Client: My target is an AraC-type arabinose-binding/dimerisation domain-containing protein from Coprobacillaceae: MIQSFDLYSKNPNLNTDFPILILDVNHDYCIPKRSHFHELHWHDEIQIIYVLKGHITVSTLQQNITVHEKQAIFINSKVLHIIKDSVHGHYRTYLIPLNCLLF

The starting design is a 79-residue minibinder: QEIRLEAYDEDENGRFTFYILEDSGDKRAYLEDALKEAESLVKQLKEFEVDDDEEYKEDKEEVIEILEKLVKALRKALN

This is the structural model for those sequences.
Amino acid sequence: MIQSFDLYSKNPNLNTDFPILILDVNHDYCIPKRSHFHELHWHDEIQIIYVLKGHITVSTLQQNITVHEKQAIFINSKVLHIIKDSVHGHYRTYLIPLNCLLF
Amino acid sequence: QEIRLEAYDEDENGRFTFYILEDSGDKRAYLEDALKEAESLVKQLKEFEVDDDEEYKEDKEEVIEILEKLVKALRKALN
């Protein structure tokens, strides 16, 4: 996949003791508070999203997948994606560096 | 094309579903690479010690749990 540098999302936790980013997002309210987490982007981390309630839609340029309550989705490193139709969802998302524990 | 993986969680008396966003190309190779990555991360996390921070300990265990579900789903799909 050819990635645009303008759409790259940097992991803010890379220089911390635990470089995994976990977000709890409920009706698009994100804890811890983050901007732009659902917009079209790519990152070096793998991402897993688990839907606690409702649903979300995750899309690439080629795919459009609606993930329902108690289902998960895996997004591999550097895959361009967007999270849509998420206002009715409560989900946890995990961004995990591929070499997360060498620090 | 949607990749939908299903496995059974005996402890939850239920089926769980993992969708995989694929880039184009060889589906099997993509799933094999994902499995290798997930297994590597589980190993790394289990070897990582989070000493005094109870919050990181719980977060670490939560991440291991979701990764192990991914591994289980991937292994089933590849066999």

What does the site look like?

Consultant: It is a largely hydrophobic surface of strands and neighbouring loops. The binder's second strand pairs backbone to backbone with target A72 and F74. Its first helix lies against target F74, I96, L98 and L101, and its second helix covers target F18, I20, I22, I48 and Y94. Every structure and binding outcome here is computed, and none is measured.

Client: The first candidate is E22I, in the loop after the binder's second strand. What happens?

Consultant: Predicted affinity is about the same, so the starting design stays. Binder E22 makes a backbone hydrogen bond to target Q63, whereas isoleucine finds no lasting partner. Elsewhere, binder L21 leaves target T60 and binder Y30 gains a hydrogen bond to target N76, so the changes may offset one another.

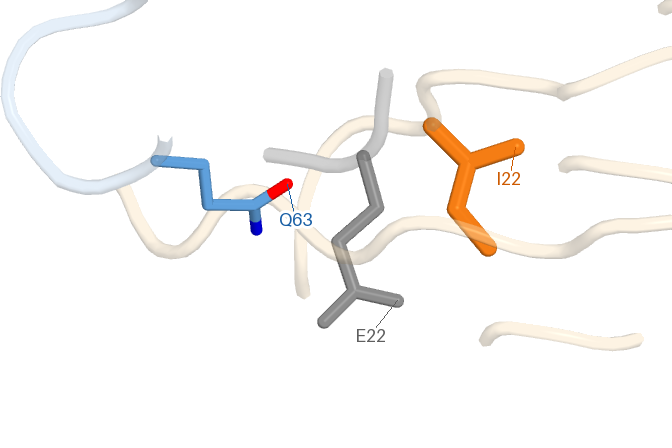
E22I beside target Q63, with the old side chain in gray, the new one in orange and target residues in blue. Throughout, dashed lines are the polar contacts of just the one model drawn; a bond that most other predictions lack is treated as absent in the text.

Client: What about E62L, in the second helix?

Consultant: Predicted affinity falls sharply. Binder E62 forms a salt bridge with target R92 and both hydrogen-bonds to and rests against target Y94. With leucine, the binder cannot be placed reliably, so there are no new contacts to read. The likely problem is that leucine can make neither polar interaction.

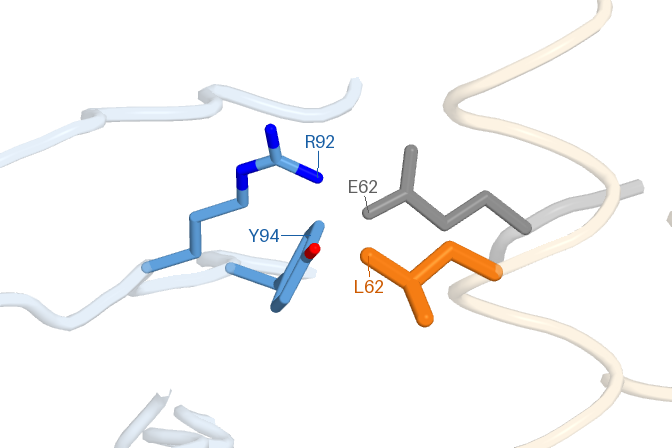
E62L with target R92 and Y94.

Client: And E2P, in the loop at the binder's N-terminus?

Consultant: Predicted affinity holds level, and the substitution is not kept. The glutamate only grazes target Q63, while proline settles against target I65. Binder Y30 also stops leaning on target N76, and the exchange brings no net benefit.

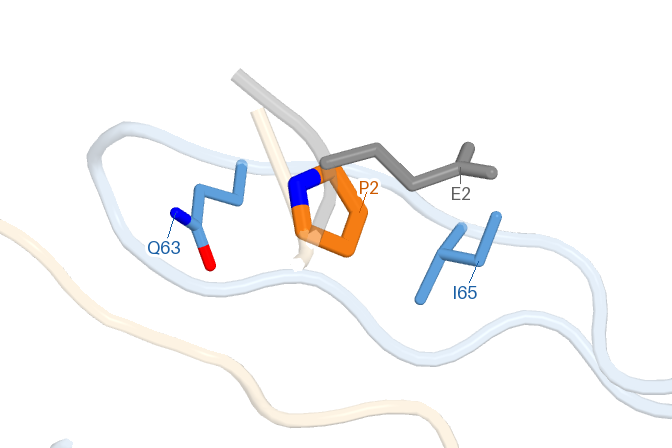
E2P with target Q63 and I65.

Client: How do Q44Y in the first helix and I66V in the second fare together?

Consultant: The pair makes predicted affinity fall. Binder Q44 hydrogen-bonds to the backbone of target L98 and touches target L101; tyrosine keeps only the latter contact. Valine still reaches target I48 and Y94, as isoleucine does, but binder L41 loses target I46. Either substitution could be responsible.

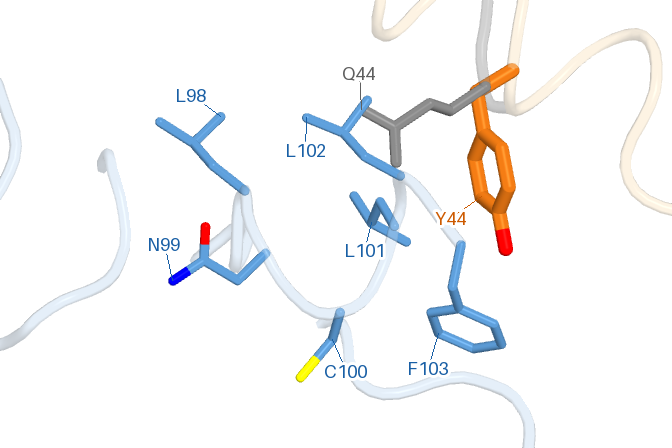
Q44Y alongside target residues L98 through F103.

Client: What does E62S do in the second helix?

Consultant: Predicted affinity falls, though less than with leucine. Serine keeps the hydrogen bond to target Y94 but gives up the salt bridge to target R92. In the binder's first helix, A34 and L41 also lose packing. Taken together, serine and leucine suggest that a polar group does part of the job here, while glutamate's charge and reach do more.

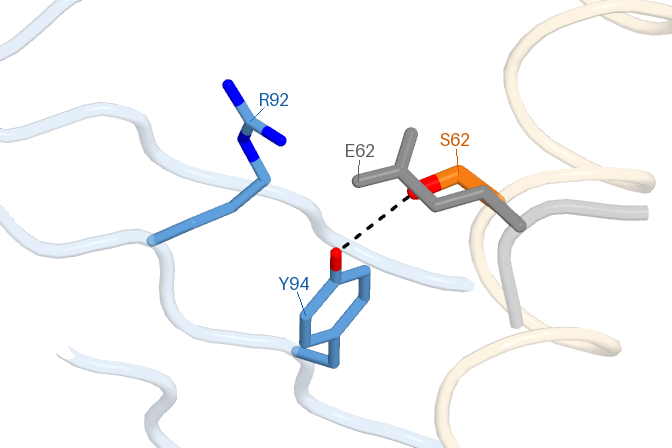
E62S with target R92 and Y94.

Client: Suppose the loop substitution E22Q comes with L67A in the second helix.

Consultant: Then predicted affinity falls. Glutamine merely brushes target Q63, without the backbone hydrogen bond, and alanine loses the leucine's contact with target I96. Binder E37 and L41 also come away from target L98, and L41 from target I46. Since position 22 tolerates isoleucine, a hydrophobic gap at 67 is the likelier cause, though no candidate isolates it.

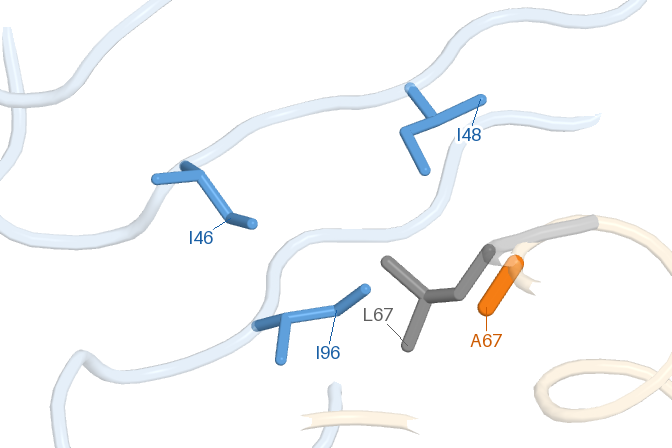
L67A with target I46, I48 and I96.

Client: How does Y30S, in the first helix, compare?

Consultant: There is little change in predicted affinity, so the starting design is still the best design so far. Tyrosine rests on target N76, which serine hardly reaches. Binder L21 and E22 pick up hydrogen bonds to that residue instead, while binder Q1 and E22 lose theirs to target Q63. This edge of the interface seems able to swap partners.

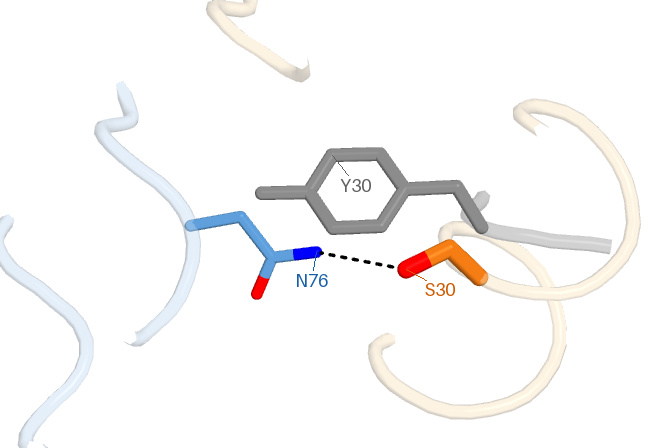
Y30S near target N76, with the old binder laid onto the new pose.

Client: And Q44R on its own, in the first helix?

Consultant: With arginine, predicted affinity falls. It preserves the hydrogen bond to the backbone of target L98, but its packing moves from target L101 to L102. Binder F48 and V50 gain contact with target F18, while binder Y30, A34 and L41 lose target N76, F74 and I46, respectively. A larger residue at 44 may unsettle the helix, which would also fit the tyrosine candidate.

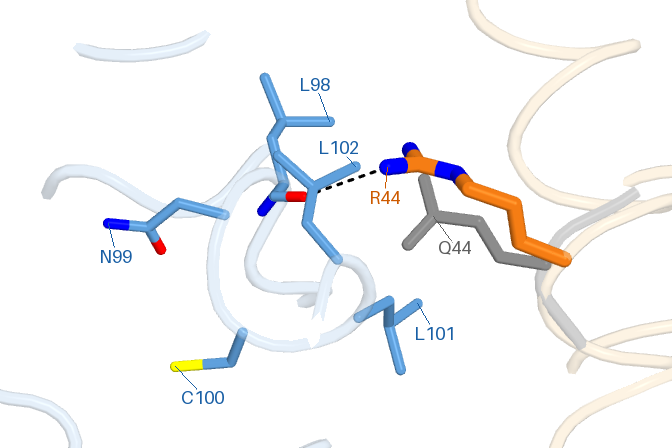
Q44R alongside target residues L98 through L102.

Client: What about A34V, also in the first helix?

Consultant: Predicted affinity rises, and this becomes the best design so far. Both alanine and valine sit against target F74, but valine's extra methyl groups probably fill the space beside the ring more fully. Binder Y30 trades packing for a hydrogen bond with target N76, and binder E62 adds packing against target R92, although binder L41 loses target I46.

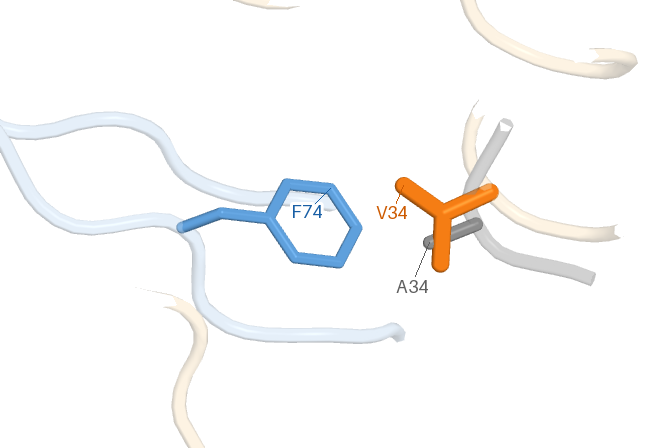
A34V with target F74.

Client: With A34V carried forward, what do E22R in the loop and V63D in the second helix do?

Consultant: Predicted affinity falls steeply. Beforehand, binder E22 has its backbone hydrogen bond to target Q63, and binder V63 nestles among target I20, I22 and I96. Afterwards, no trustworthy arrangement of the complex emerges. Burying a charged aspartate among isoleucines should be costly, so V63D is the stronger suspect, but E22R may contribute.

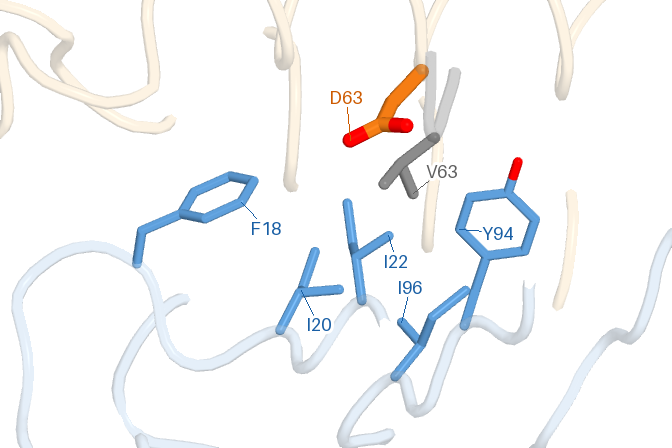
V63D with target F18, I20, I22, Y94 and I96, the variant laid onto the earlier design's pose.

Client: How about G25P, in the loop leading to the first helix?

Consultant: Predicted affinity is essentially unchanged, and glycine stays. Neither residue has a persistent contact with the target. Proline restricts the backbone, and binder L41 regains target I46, but neither change brings an evident advantage.

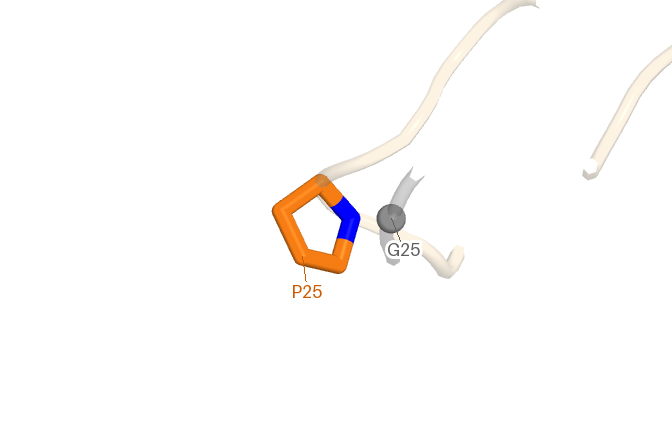
G25P, with no target residue close enough to be drawn.

Client: What if Q44R is combined with L70Q in the second helix?

Consultant: Predicted affinity falls for this candidate. In the best design so far, binder Q44 has no stable contact, and arginine adds a hydrogen bond to the backbone of target L98. However, binder L70 lies against target F74, whereas glutamine only skims target I48 and F74. Binder E22 also loses its bond to target Q63. A polar amide probably suits that hydrophobic patch poorly, but Q44R is unfavorable alone in the starting design, so the blame cannot be assigned.

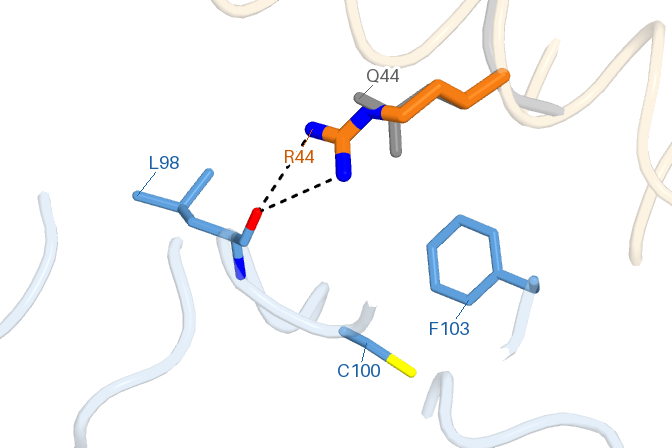
Q44R with target L98, C100 and F103.

Client: And G14Q in the second strand, with F48L in the loop after the first helix?

Consultant: Together they make predicted affinity rise, and both join A34V in the best design so far. Glycine has no regular contact, and glutamine just grazes target K70. Binder F48 only brushes target D17, F18 and F103, whereas leucine fits against target F18 and L101. Binder Q44 now hydrogen-bonds to the backbones of target L98 and C100, and binder L41 recovers target I46. The smaller leucine may let the helix seat more closely, though neither substitution appears alone to confirm that.

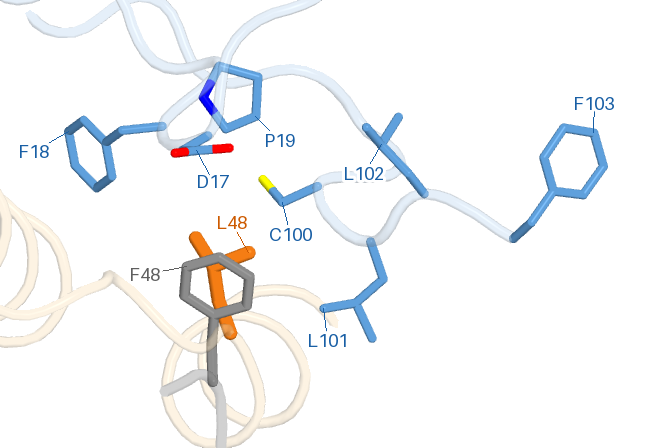
F48L with target D17, F18, P19 and C100 through F103.

Client: From there, what about I20F in the second strand and D59G in the second helix?

Consultant: Predicted affinity stays about level, so neither is kept. Phenylalanine lies on target F74, as binder I20 does. Glycine gives up most of the aspartate's contact with target F18 and I22. Along the binder's strand, Y19 gains target V67 and Q71, while binder F18 loses target I73 and F74. The substitutions could each be neutral or could cancel out.

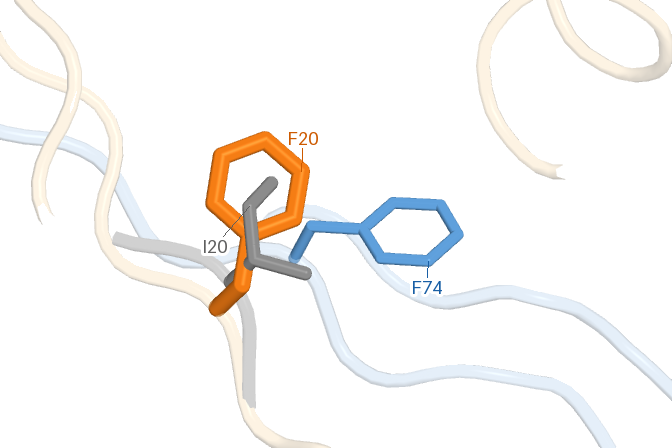
Binder I20F with target F74.

Client: What does D59E do by itself, in the second helix?

Consultant: It leaves predicted affinity much as it is, and aspartate stays. Both side chains rest against target F18 and I22. Glutamate keeps the charge and adds a methylene group, but the extra reach finds no new partner.

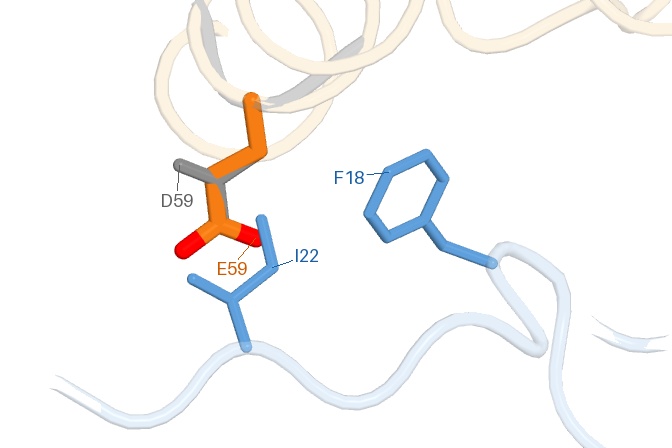
D59E with target F18 and I22.

Client: How do L21P, just past the second strand, and E37K, in the first helix, fare?

Consultant: Predicted affinity falls. Binder L21 contacts target T60, Q63, I65, I73 and I75, and its backbone hydrogen-bonds to that of target F74. Proline, which has no backbone NH to donate, keeps none of this. The strand appears to slip, with binder R15 now pairing with target A72 and replacing binder T17 against target Q71. Lysine retains the glutamate's contact with target L98 and adds a hydrogen bond to target N76, so proline is the more plausible cause, although it is not isolated.

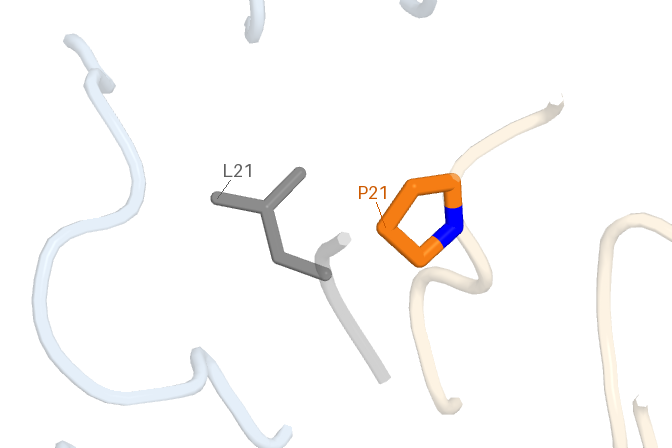
L21P, with the old binder laid onto the new pose and no target residue close enough to be drawn.

Client: Which design is best overall?

Consultant: The one carrying G14Q, A34V and F48L. Its predicted affinity is far above that of the starting design, and its interface is modelled with confidence. Its sequence is: QEIRLEAYDEDENQRFTFYILEDSGDKRAYLEDVLKEAESLVKQLKELEVDDDEEYKEDKEEVIEILEKLVKALRKALN

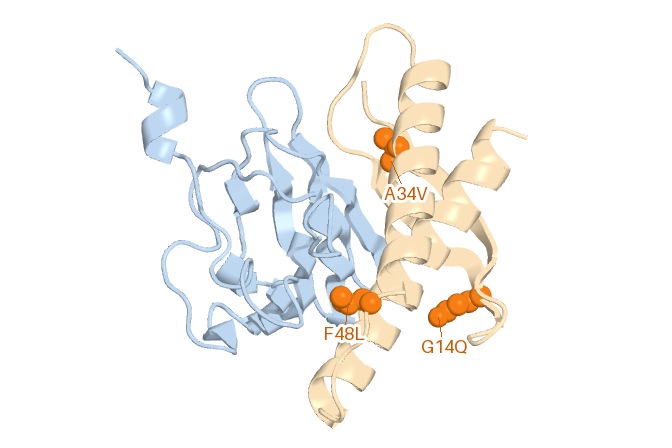
The final complex, with the target in pale blue, the binder in pale orange and the side chains from G14Q, A34V and F48L as orange spheres.

Client: So what does this target want from a binder?

Consultant: The predictions favor a strand paired with the backbone of target A72 and F74 through binder T17, Y19 and L21, backed by closely fitting hydrophobic side chains. On the binder, that means V34 and L70 against target F74, V63 and L67 around target I96, and L48 against target F18 and L101. Of these, only valine at 34 shows its benefit alone; leucine at 48 arrives with glutamine at 14.

Among the binder's polar positions, they favor glutamate at 62, facing target R92 and Y94, and glutamine at 44, facing the backbone of target L98 and C100. Binder positions 2, 22, 25, 30 and 59 each tolerate a substitution without gaining from it.

They disfavor removing the charge at 62, especially for leucine, and putting arginine at 44. With less certainty, because the substitutions come in pairs, they also disfavor proline at 21, a charge at 63, a short side chain at 67 and a polar one at 70.